The starting design was a 112-residue nanobody against an Lrp/AsnC ligand binding domain-containing protein from Aestuariivita. None of the binders was made or assayed, and all structures and binding effects are predictions.

Target sequence: MTTCVFIQIRCKPGTTYKVAEDIALREIHSELYSTSGEYDLLMKLYIPEDQDVGKFINDELLGIPGIERSLTTITFKVF

Starting nanobody, numbered sequentially rather than by an antibody scheme: EVQLVESGGGLVQAGGSLRLSCVASGILVENIALAWYRQPPGNERDWVATINRVKTRYADSVKGRFTVSRDNAKNTLYLQMNSLEPEDTATYYCWDFRNPIWGQGTLVTVSS

Predicted starting complex, target first:
Amino acid sequence: MTTCVFIQIRCKPGTTYKVAEDIALREIHSELYSTSGEYDLLMKLYIPEDQDVGKFINDELLGIPGIERSLTTITFKVF
Amino acid sequence: EVQLVESGGGLVQAGGSLRLSCVASGILVENIALAWYRQPPGNERDWVATINRVKTRYADSVKGRFTVSRDNAKNTLYLQMNSLEPEDTATYYCWDFRNPIWGQGTLVTVSS
Repeated sequence: MTTCVFIQIRCKPGTTYKVAEDIALREIHSELYSTSGEYDLLMKLYIPEDQDVGKFINDELLGIPGIERSLTTITFKVF
Repeated sequence: EVQLVESGGGLVQAGGSLRLSCVASGILVENIALAWYRQPPGNERDWVATINRVKTRYADSVKGRFTVSRDNAKNTLYLQMNSLEPEDTATYYCWDFRNPIWGQGTLVTVSS
């Protein structure tokens, strides 16, 4: 079983496309979008059900300059 | 259609080595992030390692003993397992983050 996770990422001013580029090189996402509003990027990915989602995301994004904060939304069911 | 097929498992004595293979079709291993997971008998799957174009990461329990590599010509992901311990006994699976479907895996049994 897999968990679908959405992550909204707030970037330092002027860094959004560079942050997106760095995320894309990790290749762990299924979709990555720029967005309007409080956050700058929206990432969708699949994680195996048993994995610690917070640790996985933190470890994968570690070292990407420009990320100010992130908000992770864990989903439970697809309709 | 994307498929990942694991092989190379078997019975090995503690302290031994084994190399697992994950042959991909429908995608190129050089273009994707891939991971190894393992499921000990009667337990949930545990993360083992992840490789992408930026870095390779390992679970603390296998760091220094296991190595992931790619062979782009054979479209294959490898897991070299050294200094095997009985606790490494599990069914091993490769994982494609973009096509999150589990295969049948390959069983590794480490005897003491």

The binder's CDR1 and CDR2 met a largely acidic surface. Ala33 lay against target Glu27 and Ile28, Asn52 hydrogen-bonded to target Arg26 and Glu60, Arg53 formed a salt bridge with target Glu27, and Arg57 paired with target Asp59 and Glu60. In CDR3, Phe97 covered target Ile28 and Phe56, while Pro100 rested on target Thr2 and Tyr46. Binder Tyr37, Trp95 and Trp102 gathered around target Pro48. This design was the first reference, the best design so far against which a mutant was judged.

## Mutant 1

Changing lysine 55 to arginine, arginine 57 to asparagine and phenylalanine 97 to tryptophan was predicted to be damaging. No reliable binding pose emerged. Neutral asparagine could not preserve the salt bridges to target Asp59 and Glu60, although any of the mutations may have contributed.

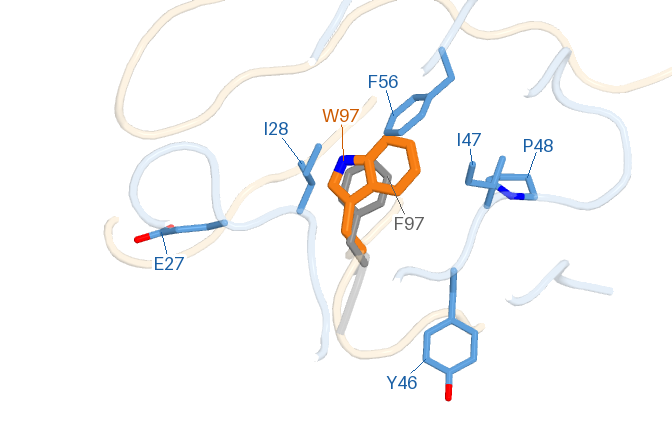
Phenylalanine 97 to tryptophan near target Ile28 and Phe56, with the old side chain gray, the new one orange and target residues blue. Each close-up shows one of several predicted models, with close polar atoms joined by dashes; some don't hold up in repeat predictions, and the text doesn't count them.

## Mutant 2

Asparagine 31 to alanine was predicted to be tolerated, with no clear gain, and was not kept. Either residue only grazed target Glu27, suggesting that this side chain mattered little, although some hydrogen bonds shifted elsewhere.

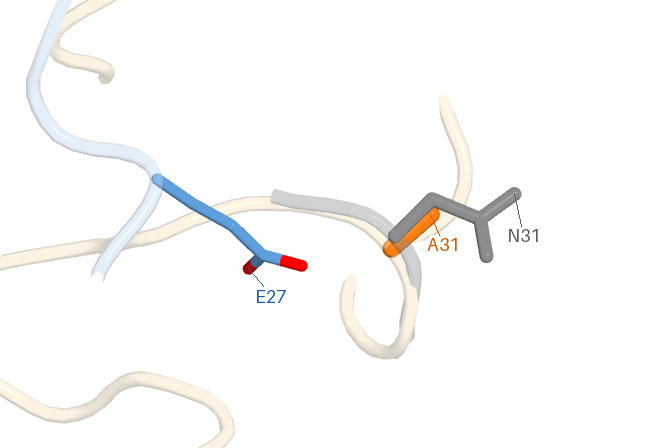
Asparagine 31 to alanine beside target Glu27.

## Mutant 3

Phenylalanine 97 to valine with proline 100 to tryptophan had a damaging predicted effect. The binder could not be placed with confidence. Valine may have been too short to cover target Ile28 and Phe56, or tryptophan too bulky beside target Thr2 and Tyr46.

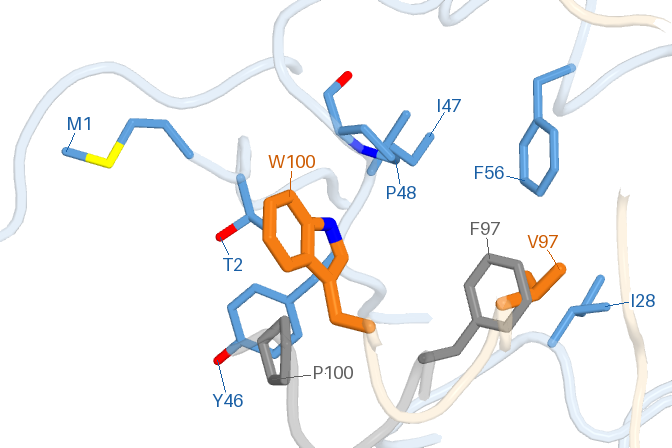
Proline 100 to tryptophan and phenylalanine 97 to valine, with target Thr2, Ile28, Tyr46 and Phe56.

## Mutant 4

Together, asparagine 31 to glutamine, arginine 57 to leucine and arginine 98 to leucine were predicted to be damaging. The pose became uncertain, possibly because leucine could replace neither the salt bridges of binder Arg57 nor the hydrogen bond from binder Arg98 to the backbone of target His29.

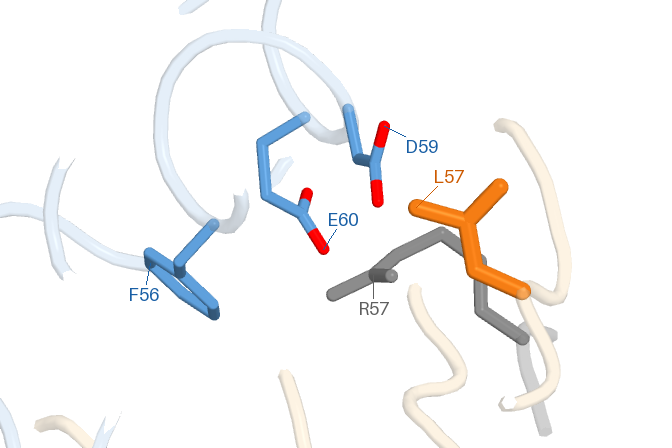
Arginine 57 to leucine near target Asp59 and Glu60.

## Mutant 5

The prediction for isoleucine 32 to threonine, arginine 53 to leucine and phenylalanine 97 to leucine was damaging. Without a dependable model of the complex, the cause remained open. Candidates included the loss of a positive charge beside target Glu27 and of an aromatic ring against target Ile28 and Phe56.

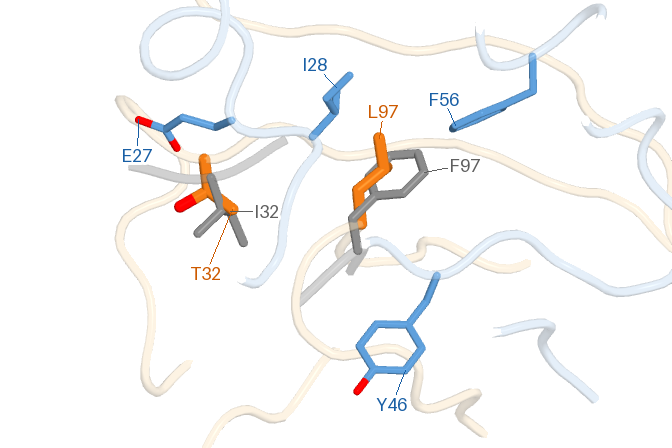
Phenylalanine 97 to leucine and isoleucine 32 to threonine, with target Glu27, Ile28 and Phe56.

## Mutant 6

Pairing asparagine 31 to aspartate with phenylalanine 97 to tryptophan was predicted to be damaging. No convincing pose was found. The larger indole may have fitted poorly against target Ile28 and Phe56, but its effect was not separated from that of the added negative charge.

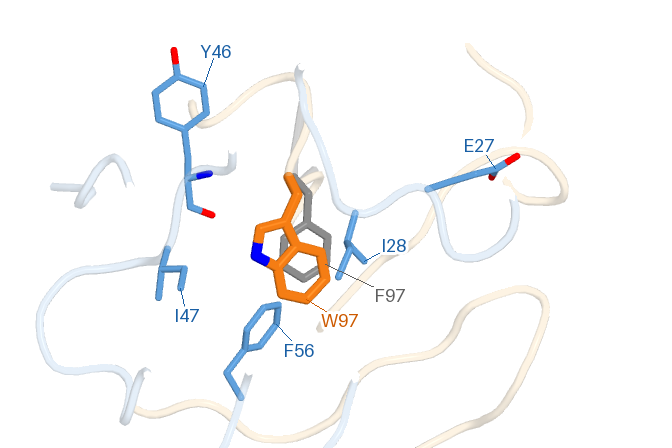
Phenylalanine 97 to tryptophan among target Ile28, Tyr46 and Phe56.

## Mutant 7

Arginine 53 to lysine, phenylalanine 97 to tyrosine and proline 100 to glycine were jointly predicted to be advantageous, and this mutant became the reference. Binder Lys53 kept the salt bridge to target Glu27, added packing against target Leu25 and made backbone hydrogen bonds to both. Binder Tyr97 preserved the ring contact with target Ile28 and Phe56, whereas Gly100 gave up most of proline's packing. Binder Arg70 also gained a salt bridge to target Glu27. The closer engagement around position 53 offered a plausible explanation, though no mutation was isolated.

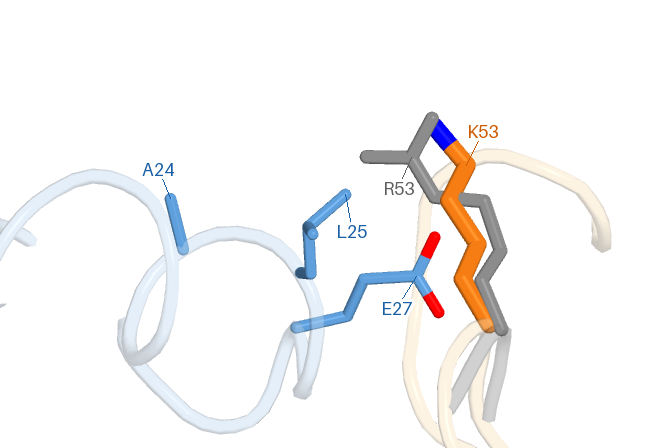
Arginine 53 to lysine beside target Ala24, Leu25 and Glu27.

## Mutant 8

Asparagine 31 to aspartate with asparagine 99 to tryptophan was predicted to be tolerated, leaving the reference unchanged. Before and after, these positions only brushed target Glu27 and Tyr46, respectively. Acceptance of aspartate here pointed to the tryptophan as the likelier problem in mutant 6.

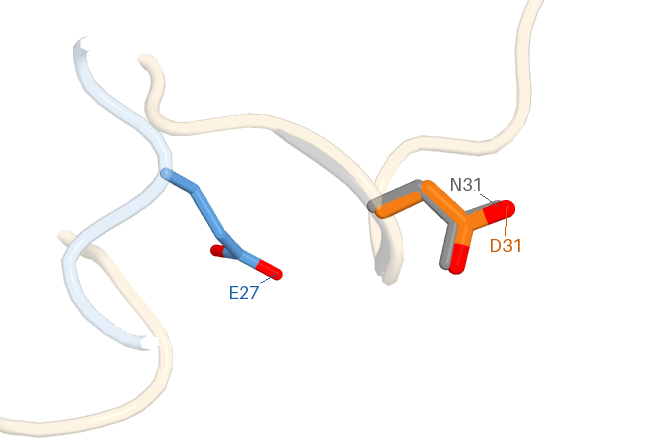
Asparagine 31 to aspartate near target Glu27.

## Mutant 9

Combining valine 54 to proline, tyrosine 97 to tryptophan and arginine 98 to aspartate was predicted to be severely damaging. The complex could not be modelled reliably. Proline may have distorted the loop where valine had lain against target Leu25 and Arg26, and tryptophan at binder position 97 was again suspect.

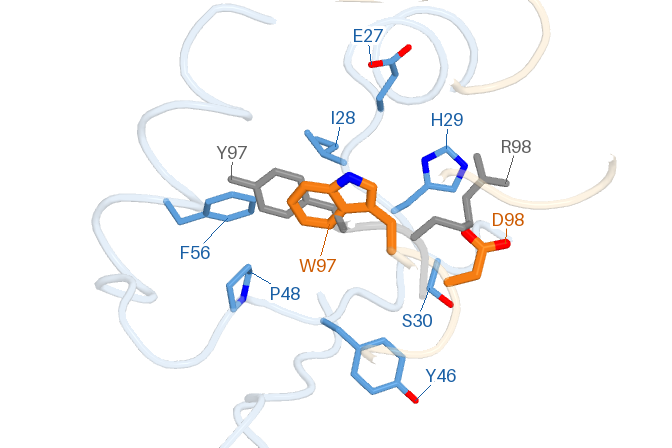
Tyrosine 97 to tryptophan and arginine 98 to aspartate, with target Ile28, His29, Ser30 and Phe56.

## Mutant 10

For alanine 33 to arginine, asparagine 52 to tyrosine and tyrosine 97 to phenylalanine, the predicted effect was highly damaging. No trustworthy pose remained. Phenylalanine had been accommodated in the starting design, so crowding seemed more likely: two large side chains replaced small ones that had sat directly against the target's Arg26 to Ile28 stretch.

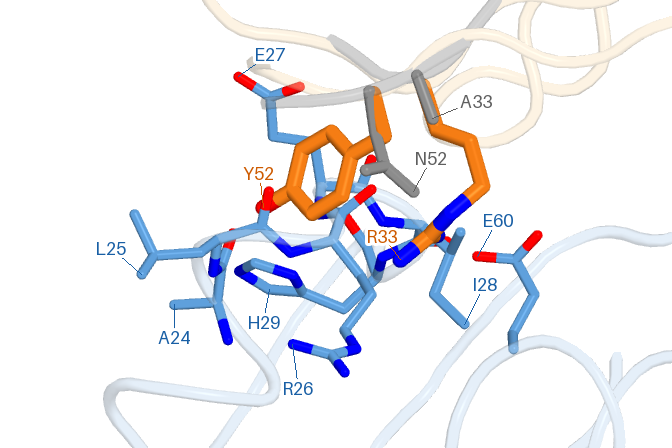
Asparagine 52 to tyrosine and alanine 33 to arginine, laid onto the reference pose near target Arg26, Glu27 and Ile28.

## Mutant 11

Asparagine 52 to phenylalanine plus arginine 98 to tyrosine was predicted to be strongly damaging. The binder's placement was unresolved. In the reference, binder Arg98 had made only marginal contact, whereas Asn52 had hydrogen-bonded to target Glu60 and the backbone of target Arg26. A phenyl ring could make neither bond, which made position 52 the more probable cause.

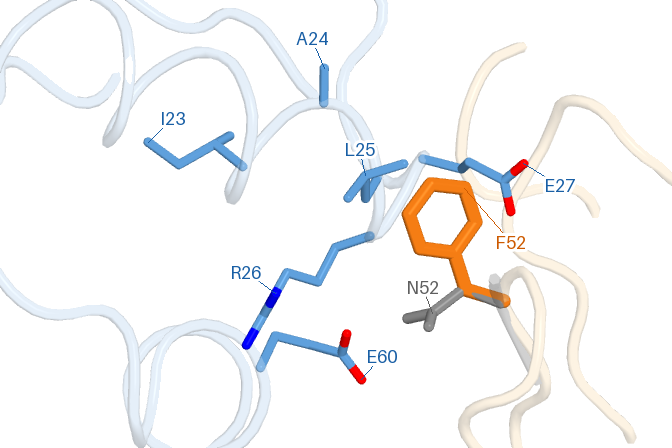
Asparagine 52 to phenylalanine, superimposed on the reference pose beside target Arg26, Glu27 and Glu60.

## Mutant 12

On its own, alanine 33 to phenylalanine was predicted to be damaging. The ring reached target Phe56 and Glu60, but the position lost its backbone hydrogen bond with target Glu27. Binder Lys53 also lost its backbone bonds to target Leu25 and Glu27. Bulk here apparently created new contacts at the expense of the fit of CDR2.

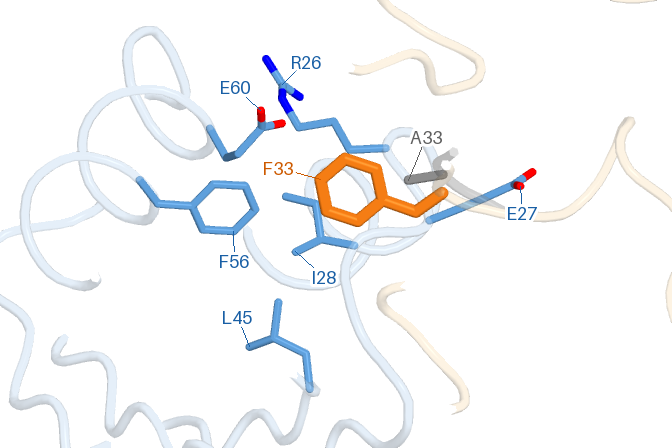
Alanine 33 to phenylalanine among target Glu27, Ile28, Phe56 and Glu60.

## Mutant 13

The single mutation tyrosine 97 to asparagine had a damaging predicted effect. Asparagine hydrogen-bonded to the backbone of target Tyr46 but no longer covered target Ile28 and Phe56. A small polar group seemed a poor exchange for an aromatic ring on this hydrophobic patch.

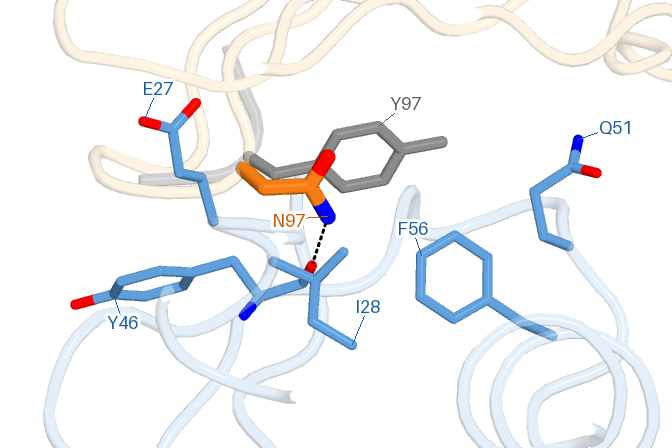
Tyrosine 97 to asparagine with target Ile28, Tyr46 and Phe56.

## Mutant 14

Mutating glycine 100 to serine was predicted to be damaging. Serine made closer contact with target Tyr46, yet binder Lys53 lost its hold on target Leu25, and binder Arg70 its salt bridge to target Glu27. Even a small side chain here may have shifted how the whole binder sat.

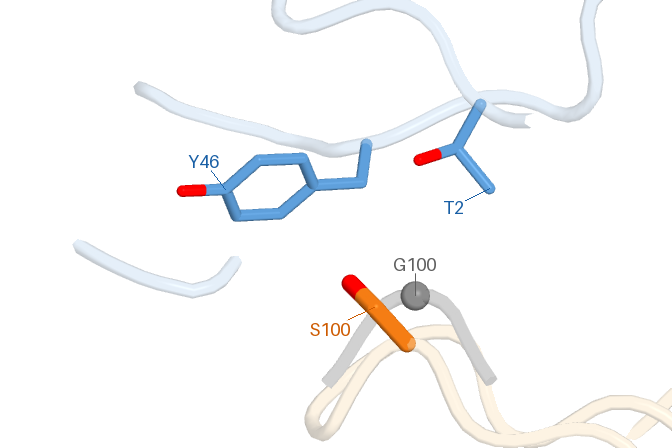
Glycine 100 to serine beside target Thr2 and Tyr46.

## Mutant 15

Asparagine 52 to threonine was predicted to be damaging. Threonine still lay against target Arg26 but lacked the hydrogen bonds to its backbone and to target Glu60, and neighbouring binder Lys53 lost backbone bonds too. Polarity alone was apparently insufficient without the reach and geometry of the amide.

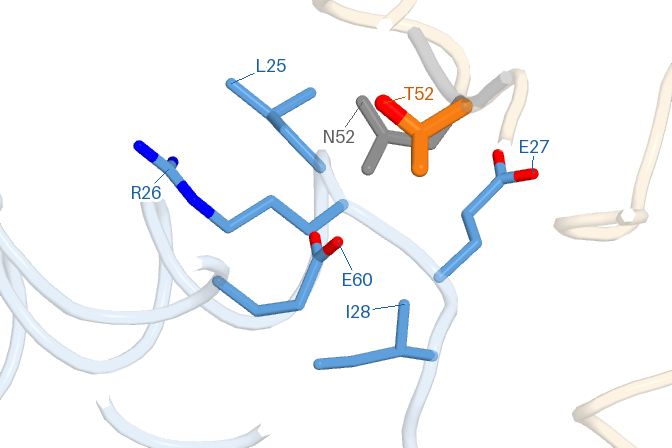
Asparagine 52 to threonine near target Arg26, Glu27 and Glu60.

## Mutant 16

Lysine 55 to glycine was predicted to be strongly advantageous and gave the new reference. Lysine had hydrogen-bonded to the backbone of target Asp59 and Glu60, but had also held a positive charge near target Arg26. Glycine made no persistent contact. Binder Tyr97 gained packing and a hydrogen bond with target Glu60, which binder Asn52 released, and the backbone of binder Gly100 bonded to target Thr2. Relief of charge repulsion, greater loop freedom or both may have outweighed the lost contacts.

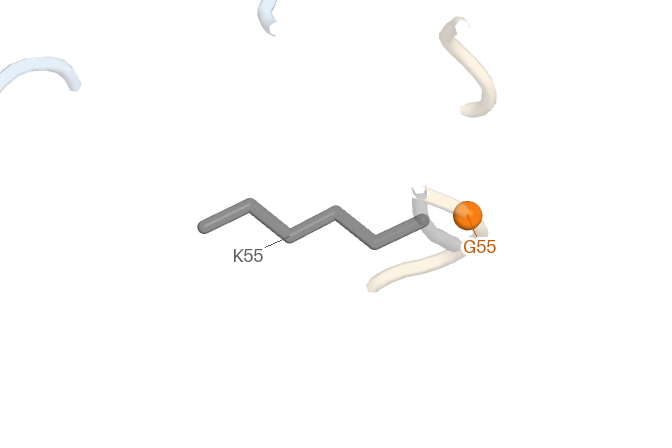
Lysine 55 to glycine, with the old binder laid onto the new pose and no target residue close enough to draw.

## Mutant 17

With asparagine 99 to serine and glycine 100 to phenylalanine, the prediction was severely damaging. No well-defined pose was obtained. Binder Asn99 had been peripheral, while Gly100 had approached closely enough for a backbone bond to target Thr2, so the added ring was the likelier obstacle.

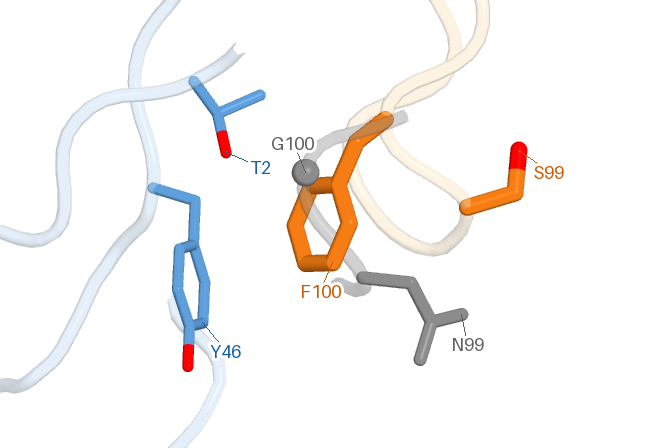
Glycine 100 to phenylalanine and asparagine 99 to serine near target Thr2 and Tyr46.

## Mutant 18

Alanine 33 to glycine with arginine 98 to histidine was predicted to be advantageous, and both mutations entered the reference. Binder His98 retained the backbone hydrogen bond to target Ser30 and added packing against it, while binder Gly33 made only slight contact with target Glu27. The gain could have come from the new packing, the extra room at position 33 or both.

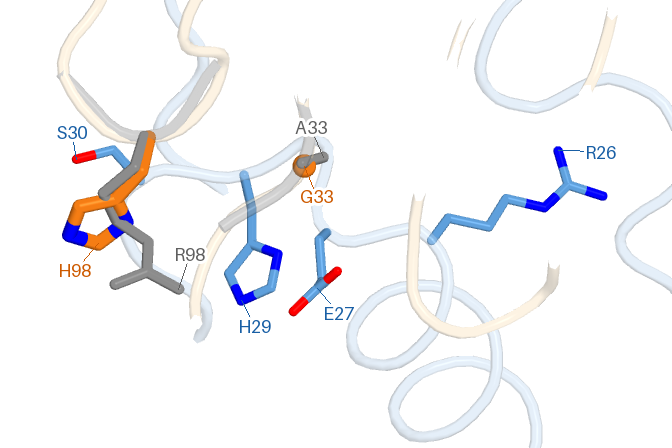
Arginine 98 to histidine and alanine 33 to glycine, with target Glu27, His29 and Ser30.

## Mutant 19

Asparagine 31 to tyrosine, isoleucine 32 to valine and arginine 57 to lysine were collectively predicted to be damaging. The first two positions stayed peripheral, and binder Lys57 kept the salt bridge to target Glu60, so their own contacts did not explain the result. Binder Tyr97, however, lost its packing and hydrogen bond with that glutamate, suggesting an indirect cost.

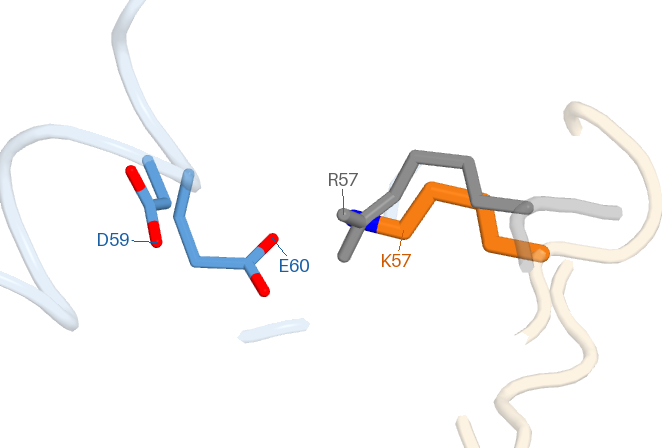
Arginine 57 to lysine beside target Asp59 and Glu60.

## The final design and the target's preferences

Mutant 18 was the best design overall, with predicted binding far better than that of the start. It carried alanine 33 to glycine, arginine 53 to lysine, lysine 55 to glycine, phenylalanine 97 to tyrosine, arginine 98 to histidine and proline 100 to glycine, and its interface was modelled with confidence.

Final sequence: EVQLVESGGGLVQAGGSLRLSCVASGILVENIGLAWYRQPPGNERDWVATINKVGTRYADSVKGRFTVSRDNAKNTLYLQMNSLEPEDTATYYCWDYHNGIWGQGTLVTVSS

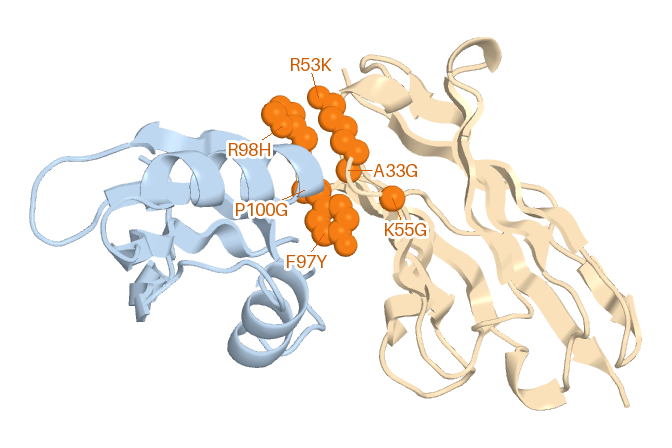
The final complex, with the target pale blue, the binder pale orange and side chains that differ from the start as orange spheres.

The predictions favored a CDR2 fitted closely to target Leu25, Arg26 and Glu27. On the binder, this meant an amide at position 52 to bond to the target backbone, a positive residue at 53 to pair with the glutamate, and a compact hydrophobic valine at 54. They also favored an aromatic ring at binder position 97 over target Ile28 and Phe56, with tyrosine able to join binder Arg57 in engaging target Glu60. Binder His98 lay against target Ser30, and binder Tyr37, Trp95 and Trp102, which were never varied, surrounded target Pro48.

At binder positions 33, 55 and 100 the predictions favored glycine, with direct single-mutation support at 55 and 100. They argued against bulk at 33 or 100, a positive charge at 55 near target Arg26, and replacing the amide at 52 or removing the ring at 97. Tryptophan at 97 and substitutes for binder Arg57 also looked unfavorable, though they appeared only in combinations. Overall, a new local contact was not favored when it loosened the fit of CDR2.